Client: The target is a Nudix hydrolase domain-containing protein.

Target sequence: MYPRAKAFGIAIHHGRLLVQEYHTGDETYYRPLGGSIELGEKSAHTVIREFQEELHTEVEITNYLGCLENIFHLDGEIGHEIIQLYSLRLLDTSLYEMEKMNIQDEQTVSYAKWIPITAFIQKEKVLYPDGILNYIQKKKDEIL

Starting binder: GNFPPPDEDDERRERRRERRRRRREREDEMDEEIREMAEMFNELIENAEDDGVTDEEVDEVFIEFLDLLDEIQRQ

The two are predicted to dock like this:
């Protein structure tokens, strides 16, 4: 068992964050789009590849935002993610007008959505990984 | 008979309770301030298209909102 290497893309439009919606039981939670870094792959390319696979869009990586370490306990086990964060723009601009987008690279039906960041700040909706909101606040000038 | 003076451990315990109470009160006030700011920002964004607000202006307001949020959380 060892840490998992991940990379996420941060896109913000009109105060809304692009996130993937997940369901477990009656609960709903959200994460930025991205995925696992493949062997031999630079993390910026991970973000580009994942956005092409999931949303069928090219992206422009605008800034490297840094690394977020996410360590959590679930059911007596340690989860550990090392996450490279990038800001980006979607080159398929029609996606900025969609409230709900199908995620194509999943075994189950799932959706990407533009969710107001205020909903996460007010804890009306749950955003993972922990610490991502503080990261966005700190790096806002690099994201927008 | 005199009332016995509070012993030193009781006074320390009471001061700790009061500090915890004041911390909770400050946290509650901060949460309410954040809620009010978020509601104001959401209203501005909701009305942006109808009011002719440009994408750049929306981003500027959002950055200002995040600056204010950061200021509140540092207090």
């Amino acid at each position: 068992m060892y840490p998992r290497a991940k990379a996420f893309g941060i896109a913000i439009h009109h105060g809304r964050l692009l996130v993937q919606e997940y369901h477990t039981g009656d609960e709903t939670y959200y994460r930025p789009l991205g995925g696992s870094i493949e062997l031999g792959e630079k993390s910026a390319h991970t973000v580009i590849r994942e956005f092409q696979e999931e949303l069928h869009t090219e992206v422009e990586i605008t800034n490297y935002l840094g690394c977020l370490e996410n360590i959590f306990h679930l059911d007596g086990e340690i989860g550990h993610e090392i996450i490279q964060l990038y800001s980006l723009r979607l080159l398929d601009t029609s996606l900025y007008e969609m409230e709900k987008m199908n995620i194509q690279d999943e075994q189950t039906v799932s959706y990407a959505k533009w969710i107001p960041i205020t909903a996460f700040i007010q804890k009306e909706k749950v955003l993972y990984p922990d610490g991502i909101l503080n990261y966005i606040q700190k790096k806002k000038d690099e994201i927008l | 008979g005199n009332f016995p003076p509070p012993d030193e451990d009781d006074e320390r315990r009471e001061r700790r309770r009061e500090r915890r109470r004041r911390r909770r009160e400050r946290e509650d006030e901060m949460d309410e301030e954040i809620r009010e700011m978020a509601e104001m920002f959401n209203e501005l964004i909701e009305n942006a298209e109808d009011d002719g607000v440009t994408d750049e202006e929306v981003d500027e307001v959002f950055i200002e909102f995040l600056d204010l949020l950061d200021e509140i959380q540092r207090q």

Consultant: All structures and binding outcomes here are computational predictions, and none has been measured.

Client: What do the binder mutations Asp55→Glu and Ile63→Val, both in helix 2, do?

Consultant: Predicted binding is reduced, so the starting design stays. There, Asp55 hydrogen-bonds to the target's His14, and Ile63 rests against its Lys140 and Leu144. The variant cannot be placed reliably, so its contacts are unknown.

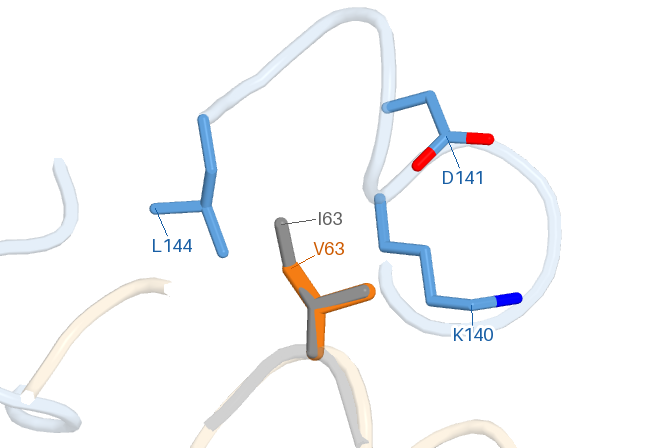
Ile63→Val near target Lys140, Asp141 and Leu144, with the old side chain gray, the new one orange and target residues blue. In every panel, a dashed line is a polar contact in that particular model; the description keeps to bonds found in a majority of the models.

Client: What about Asn42→Asp in helix 1 and Val58→Ile in helix 2?

Consultant: Predicted binding is greatly improved, and both mutations carry forward in the best design so far. Position 42 still hydrogen-bonds to target Thr118, and 58 still touches target His14. The binder's Ile45 and Glu49 now engage His14 as Asp55 stops packing against it, and Glu49 gains a salt bridge to target Arg16. The interface may settle differently, but neither mutation can be credited alone.

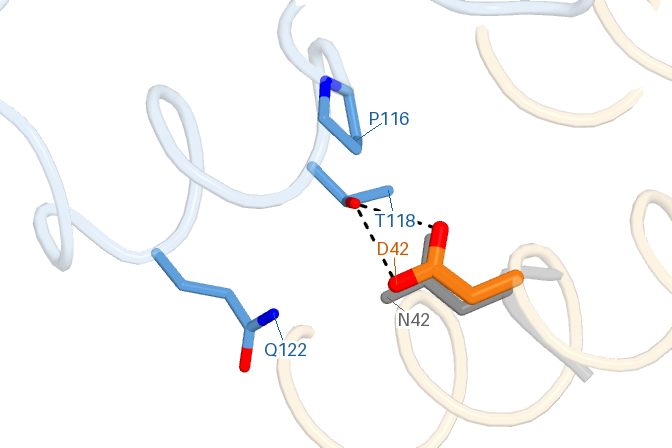
Asn42→Asp near target Pro116, Thr118 and Gln122.

Client: On that design, how do Phe41→Tyr, Phe62→Met and Gln73→Asn fare?

Consultant: They greatly reduce predicted binding. In helix 1, Tyr41 keeps target Thr118 but loses Gly15. In helix 2, Met62 retains phenylalanine's partners, while the shorter Asn73 gives up a hydrogen bond to target Gln137, which the binder's Leu69 also stops touching.

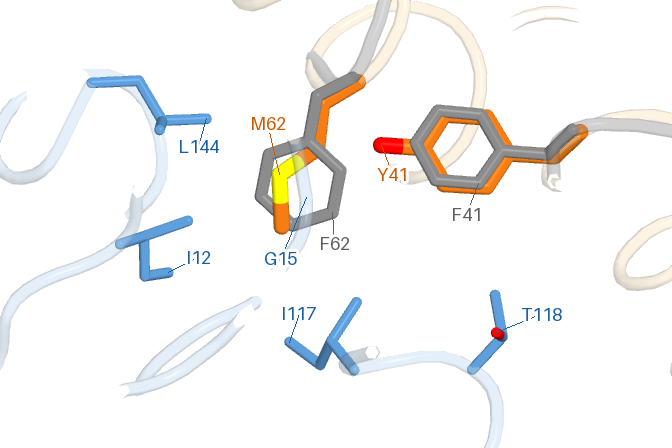
Phe62→Met and Phe41→Tyr near target Ile12, Gly15, Ile117, Thr118 and Leu144.

Client: And Phe62→Leu with Phe65→Tyr, in helix 2?

Consultant: Predicted binding is reduced. Phe62 spans a largely hydrophobic target patch of Ile12, Gly15, Ile117 and Leu144, whereas the smaller leucine reaches only Leu144. The binder's Ile45 also leaves target His14. Tyr65 preserves contact with target Thr118 and Ile121, so poorer filling at 62 seems the likelier cause.

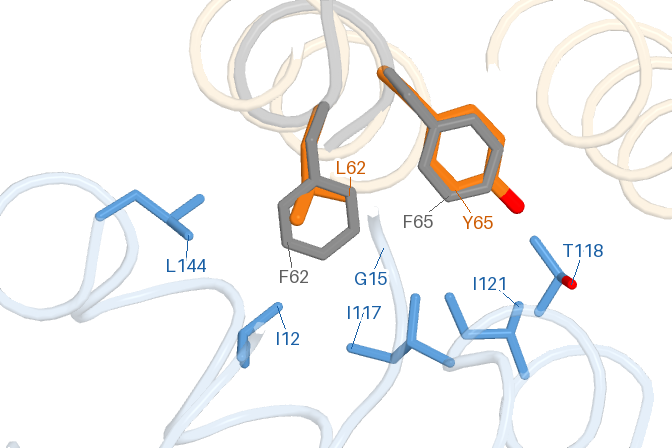
Phe62→Leu and Phe65→Tyr near target Ile12, Ile117, Thr118, Ile121 and Leu144.

Client: What happens with Asp42→Ser and Asp55→Asn?

Consultant: There is a large reduction in predicted binding. The hydrogen bonds to target Thr118 and His14 survive, but Ser42 no longer nestles against Thr118. The binder's Ile45 and Asp59 also lose target His14 and Leu144, respectively. Lost packing or lost negative charge could be responsible.

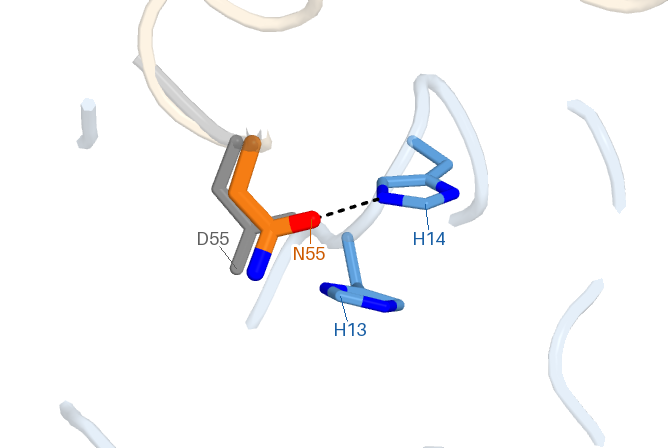
Asp55→Asn near target His13 and His14.

Client: How about Asp55→Gln with Phe62→Met?

Consultant: This pair reduces predicted binding. Gln55 hydrogen-bonds to target His13 as well as His14, while Met62 loses target Gly15 and keeps the rest of the patch. A flexible chain may fill that surface less well than a flat ring, though the charge at 55 is gone too.

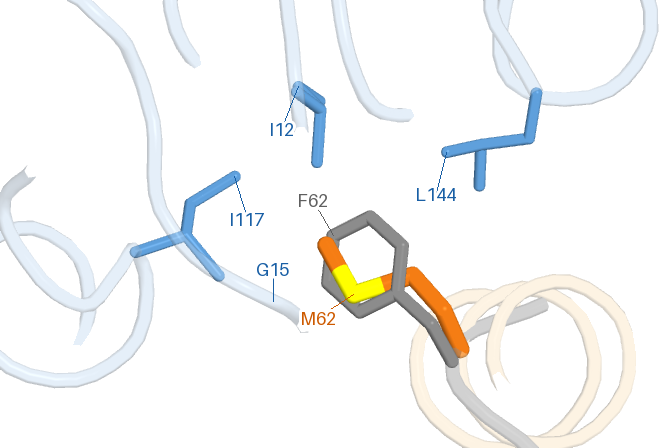
Phe62→Met near target Ile12, Gly15, Ile117 and Leu144.

Client: What comes of Arg19→Trp and Phe65→Tyr?

Consultant: Predicted binding is essentially unchanged, and neither mutation is kept. Position 19, in helix 1, has no lasting contact with the target either way. Tyr65 meets target Thr118 and Ile121 as phenylalanine does, suggesting there is room for the hydroxyl.

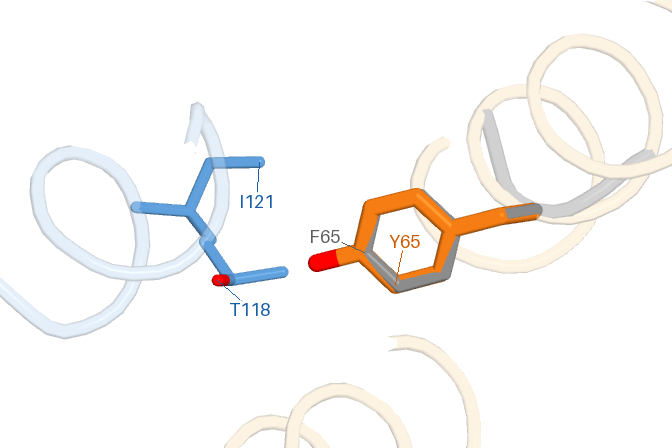
Phe65→Tyr near target Thr118 and Ile121.

Client: And Ala38→Ile with Asp55→Ala?

Consultant: Predicted binding is sharply reduced, with no dependable placement of the binder. In the best design so far, Ala38 in helix 1 sits against target Thr118 and Gln122. Branched isoleucine may crowd that spot, and alanine at 55 has no side-chain group to hydrogen-bond with target His14.

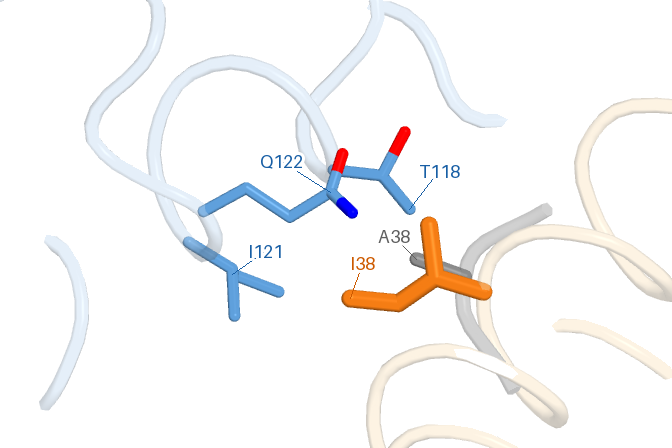
Ala38→Ile near target Thr118, Ile121 and Gln122.

Client: What do Phe41→Thr and Ile63→Asp do?

Consultant: They leave predicted binding greatly reduced. Thr41 loses the ring's contacts with target Gly15 and Thr118. Asp63 keeps target Leu144 but loses Lys140, despite their opposite charges. The binder's Phe62 also parts from target Ile12 and Leu144, so its hydrophobic neighbors may help seat it.

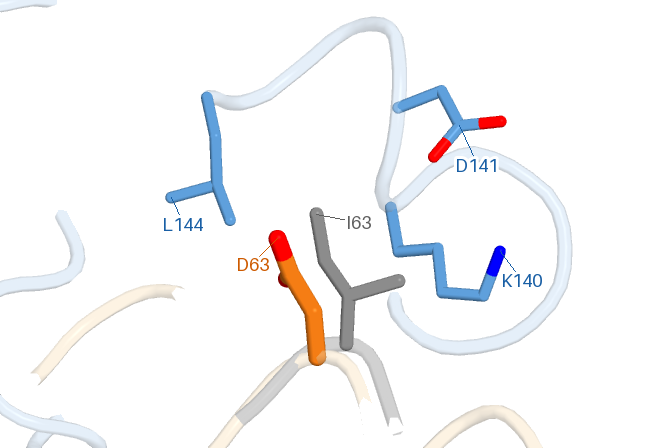
Ile63→Asp near target Lys140, Asp141 and Leu144.

Client: How does a design with Glu49→Ser, Phe62→His and Asp67→Gln fare?

Consultant: Its predicted binding is much reduced, and its position on the target is uncertain. The mutations remove the charges that pair Glu49 with target Arg16 and Asp67 with target Lys140, and offer the hydrophobic patch a polar ring. Any of these could contribute.

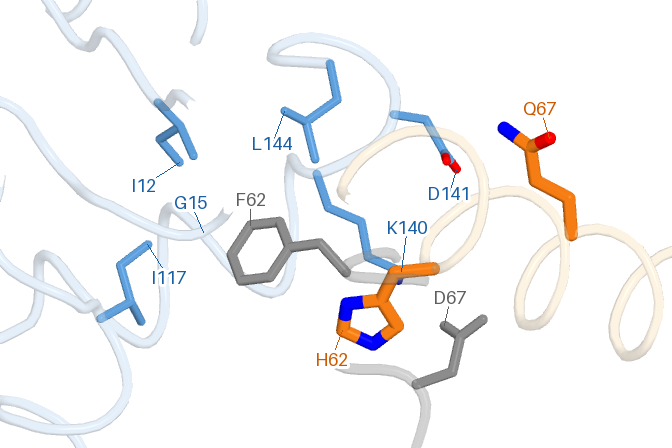
Phe62→His and Asp67→Gln, overlaid on the earlier design's pose, near target Ile12, Ile117, Lys140 and Leu144.

Client: What about Glu49→Asp and Ile58→Ala?

Consultant: Predicted binding is greatly reduced. Asp49 keeps the charge but loses the salt bridge to target Arg16 and the hydrogen bond to His14, which it now only grazes. Ala58 still touches His14 with a smaller surface. Reach probably matters here, although both side chains shorten together.

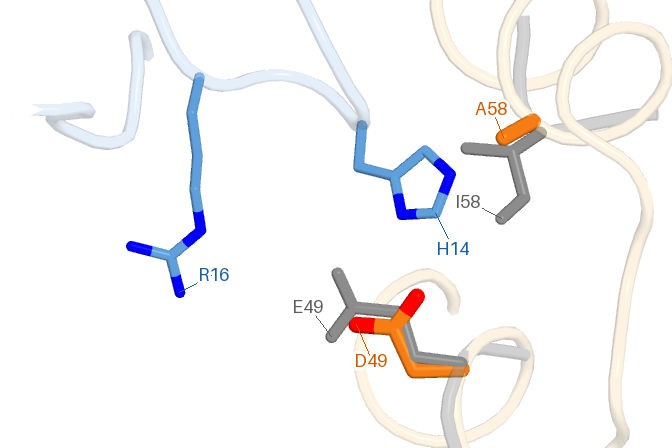
Glu49→Asp and Ile58→Ala near target His14 and Arg16.

Client: And Ile63→Asn, Leu66→Lys and Leu69→His, along helix 2?

Consultant: The reduction in predicted binding is large, and no trustworthy complex emerges. The original side chains lie against the target's Ile121, Gln137, Lys140 and Leu144. Polar replacements probably spoil that nonpolar face, and Lys66 may repel Lys140.

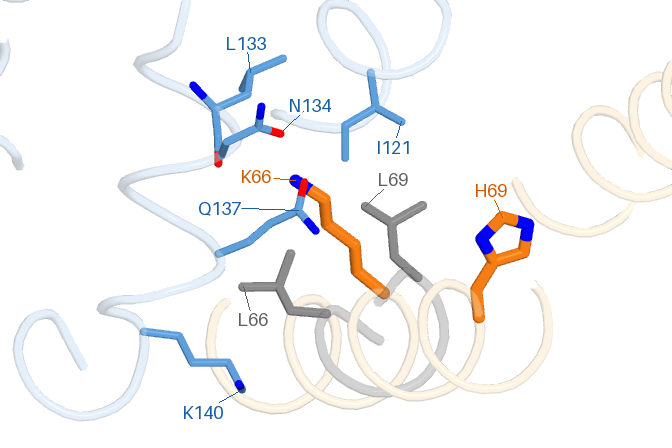
Leu69→His and Leu66→Lys, overlaid on the earlier design's pose, near target Ile121, Gln137 and Lys140.

Client: What follows from Asp59→Met, Phe65→Trp and Asp67→Tyr?

Consultant: Predicted binding is strongly reduced, leaving the new contacts unresolved. Beforehand, Asp59 touches target Leu144 and Phe65 lies against target Thr118 and Ile121. Tryptophan may be too bulky there, and Tyr67 cannot sustain the salt bridge to target Lys140.

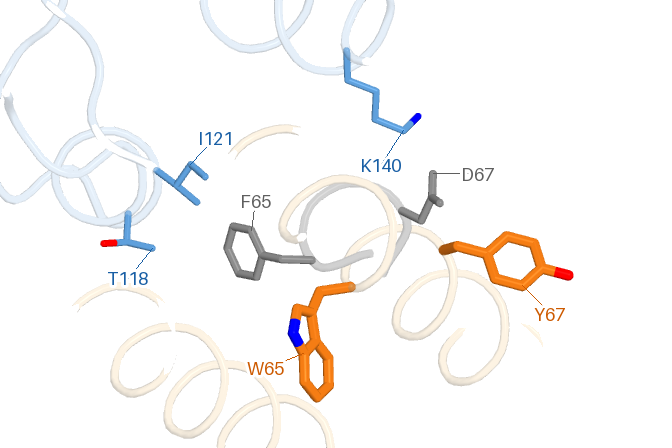
Phe65→Trp and Asp67→Tyr, overlaid on the earlier design's pose, near target Thr118, Ile121 and Lys140.

Client: How about Asp42→Thr with Asp55→Gln?

Consultant: These greatly reduce predicted binding, and the binder finds no convincing placement. The aspartates hydrogen-bond to target Thr118 and His14. Both replacements could also form hydrogen bonds, so charge or shape may be what is missing.

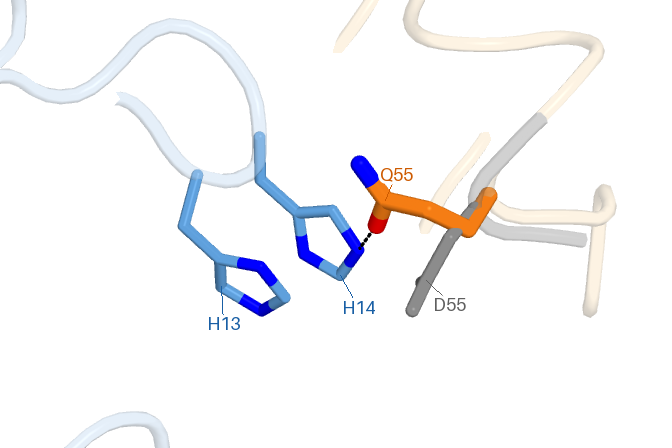
Asp55→Gln near target His13 and His14.

Client: And Asp55→Lys with Ile58→Leu?

Consultant: Predicted binding is heavily reduced, with no reliable structure to inspect. Both original residues meet target His14. Reversing one's charge and moving the other's branch point may upset the fit around that ring.

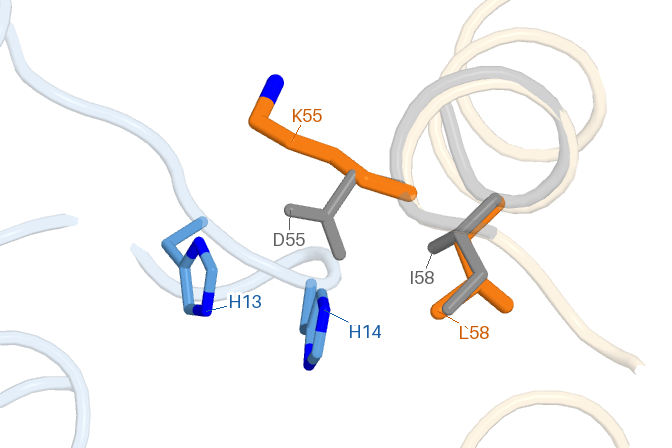
Asp55→Lys and Ile58→Leu near target His13 and His14.

Client: What do Arg35→Lys and Leu66→Lys do?

Consultant: They sharply reduce predicted binding and leave the pose uncertain. Arg35, in helix 1, only brushes target Gln122, whereas Leu66 leans on target Lys140. Putting a positive charge beside that lysine is the more plausible problem.

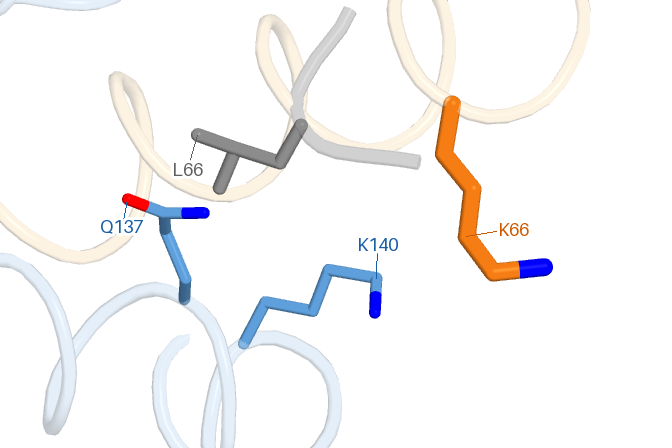
Leu66→Lys, overlaid on the earlier design's pose, near target Gln137 and Lys140.

Client: What about Ala38→Gln and Asp67→Trp?

Consultant: Predicted binding is reduced. Gln38 gains a hydrogen bond to target Thr118 but loses Gln122, and Trp67 touches target Lys140 without the salt bridge. Helix 1 appears to shift: its Asp31 and Ile34 pick up Gln122, while Phe41 and Asp42 lose Thr118. The new contacts apparently do not repay the losses.

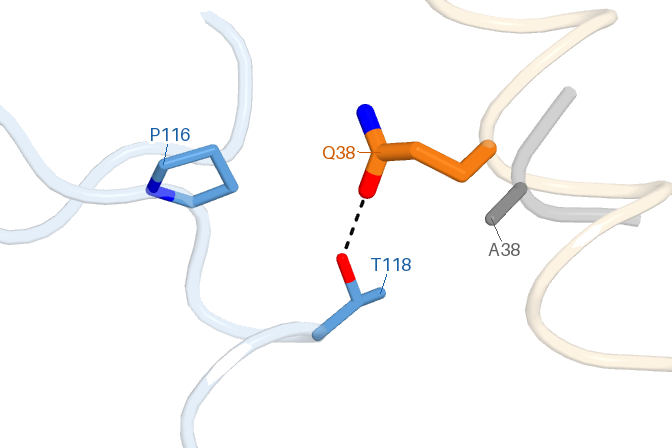
Ala38→Gln, with the old binder overlaid on the new pose, near target Pro116 and Thr118.

Client: How do Arg35→His and Phe65→Ser fare?

Consultant: The result is reduced predicted binding. His35 gains a hydrogen bond to target Gln122, but the small Ser65 loses target Thr118 and Ile121, and the binder's Leu69 comes away from Ile121 and Gln137. The ring at 65 probably supports packing beyond its own.

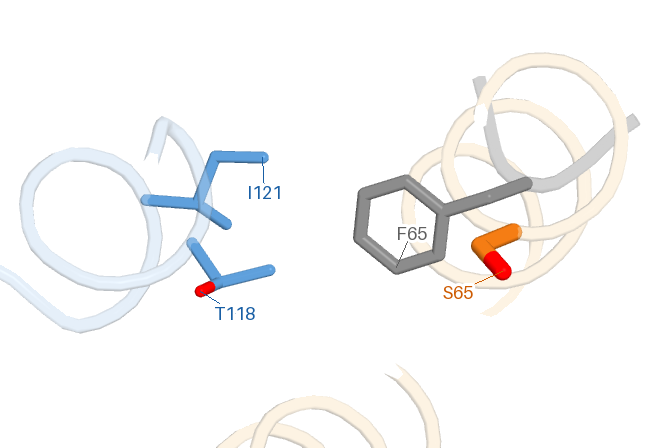
Phe65→Ser near target Thr118 and Ile121.

Client: And Ala38→Ser, Phe65→Tyr and Asp70→Ser?

Consultant: Predicted binding is improved, and all three mutations are kept. Ser38 fits against target Thr118 and Gln122 as alanine does. Tyr65 retains Thr118 but loses target Ile121. Ser70, in helix 2, keeps a hydrogen bond to target Gln137 and gives up a salt bridge to Lys140. These contacts do not explain the gain, and no single mutation can claim it.

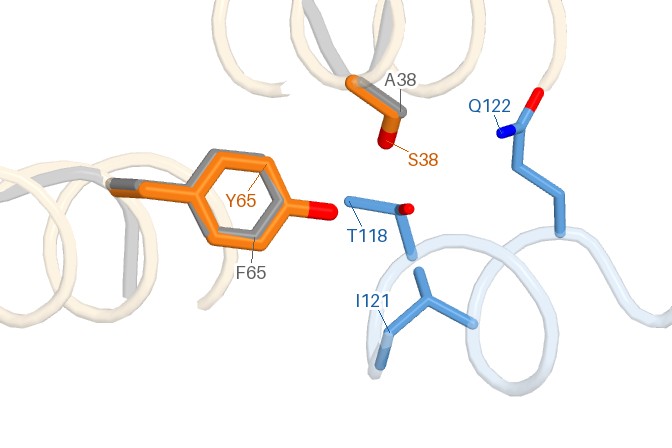
Ala38→Ser and Phe65→Tyr near target Thr118, Ile121 and Gln122.

Client: Which design is best overall?

Consultant: That one, with predicted binding greatly improved over the start. It carries Ala38→Ser, Asn42→Asp, Val58→Ile, Phe65→Tyr and Asp70→Ser.

Its sequence: GNFPPPDEDDERRERRRERRRRRREREDEMDEEIREMSEMFDELIENAEDDGVTDEEIDEVFIEYLDLLSEIQRQ

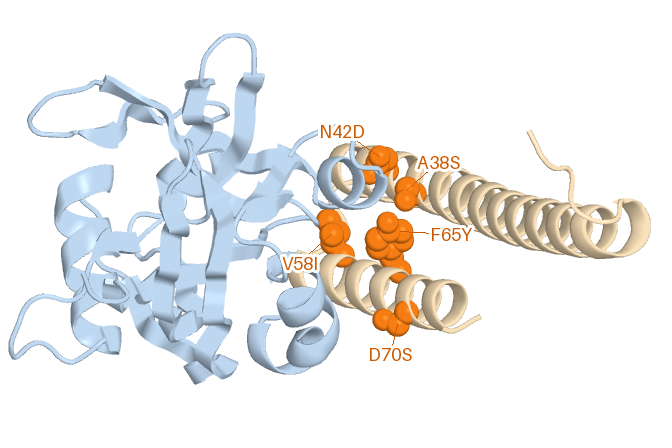
The final complex, with the target pale blue, the binder pale orange and side chains that differ from the start as orange spheres.

Client: What does this target want from a binder?

Consultant: The mutations come in groups, so preferences at single positions are inferences. The predictions favor Phe62 on the target's Ile12, Gly15, Ile117 and Leu144, supported by the binder's hydrophobic Phe41, Ile63, Leu66 and Leu69. Around target His14 they favor Ile45, Ile58, Asp55 and a glutamate at 49 long enough to reach target Arg16. Against target Thr118 they favor a small residue at 38, aspartate at 42 and phenylalanine or tyrosine at 65. Asp67 pairs with target Lys140, while Ser70 and Gln73 hydrogen-bond to target Gln137.

They disfavor designs that add bulk at 38, remove the acids at 42, 49, 55 or 67, shorten 49 and 58, replace Phe62, or put charges into the hydrophobic face at 63 or 66.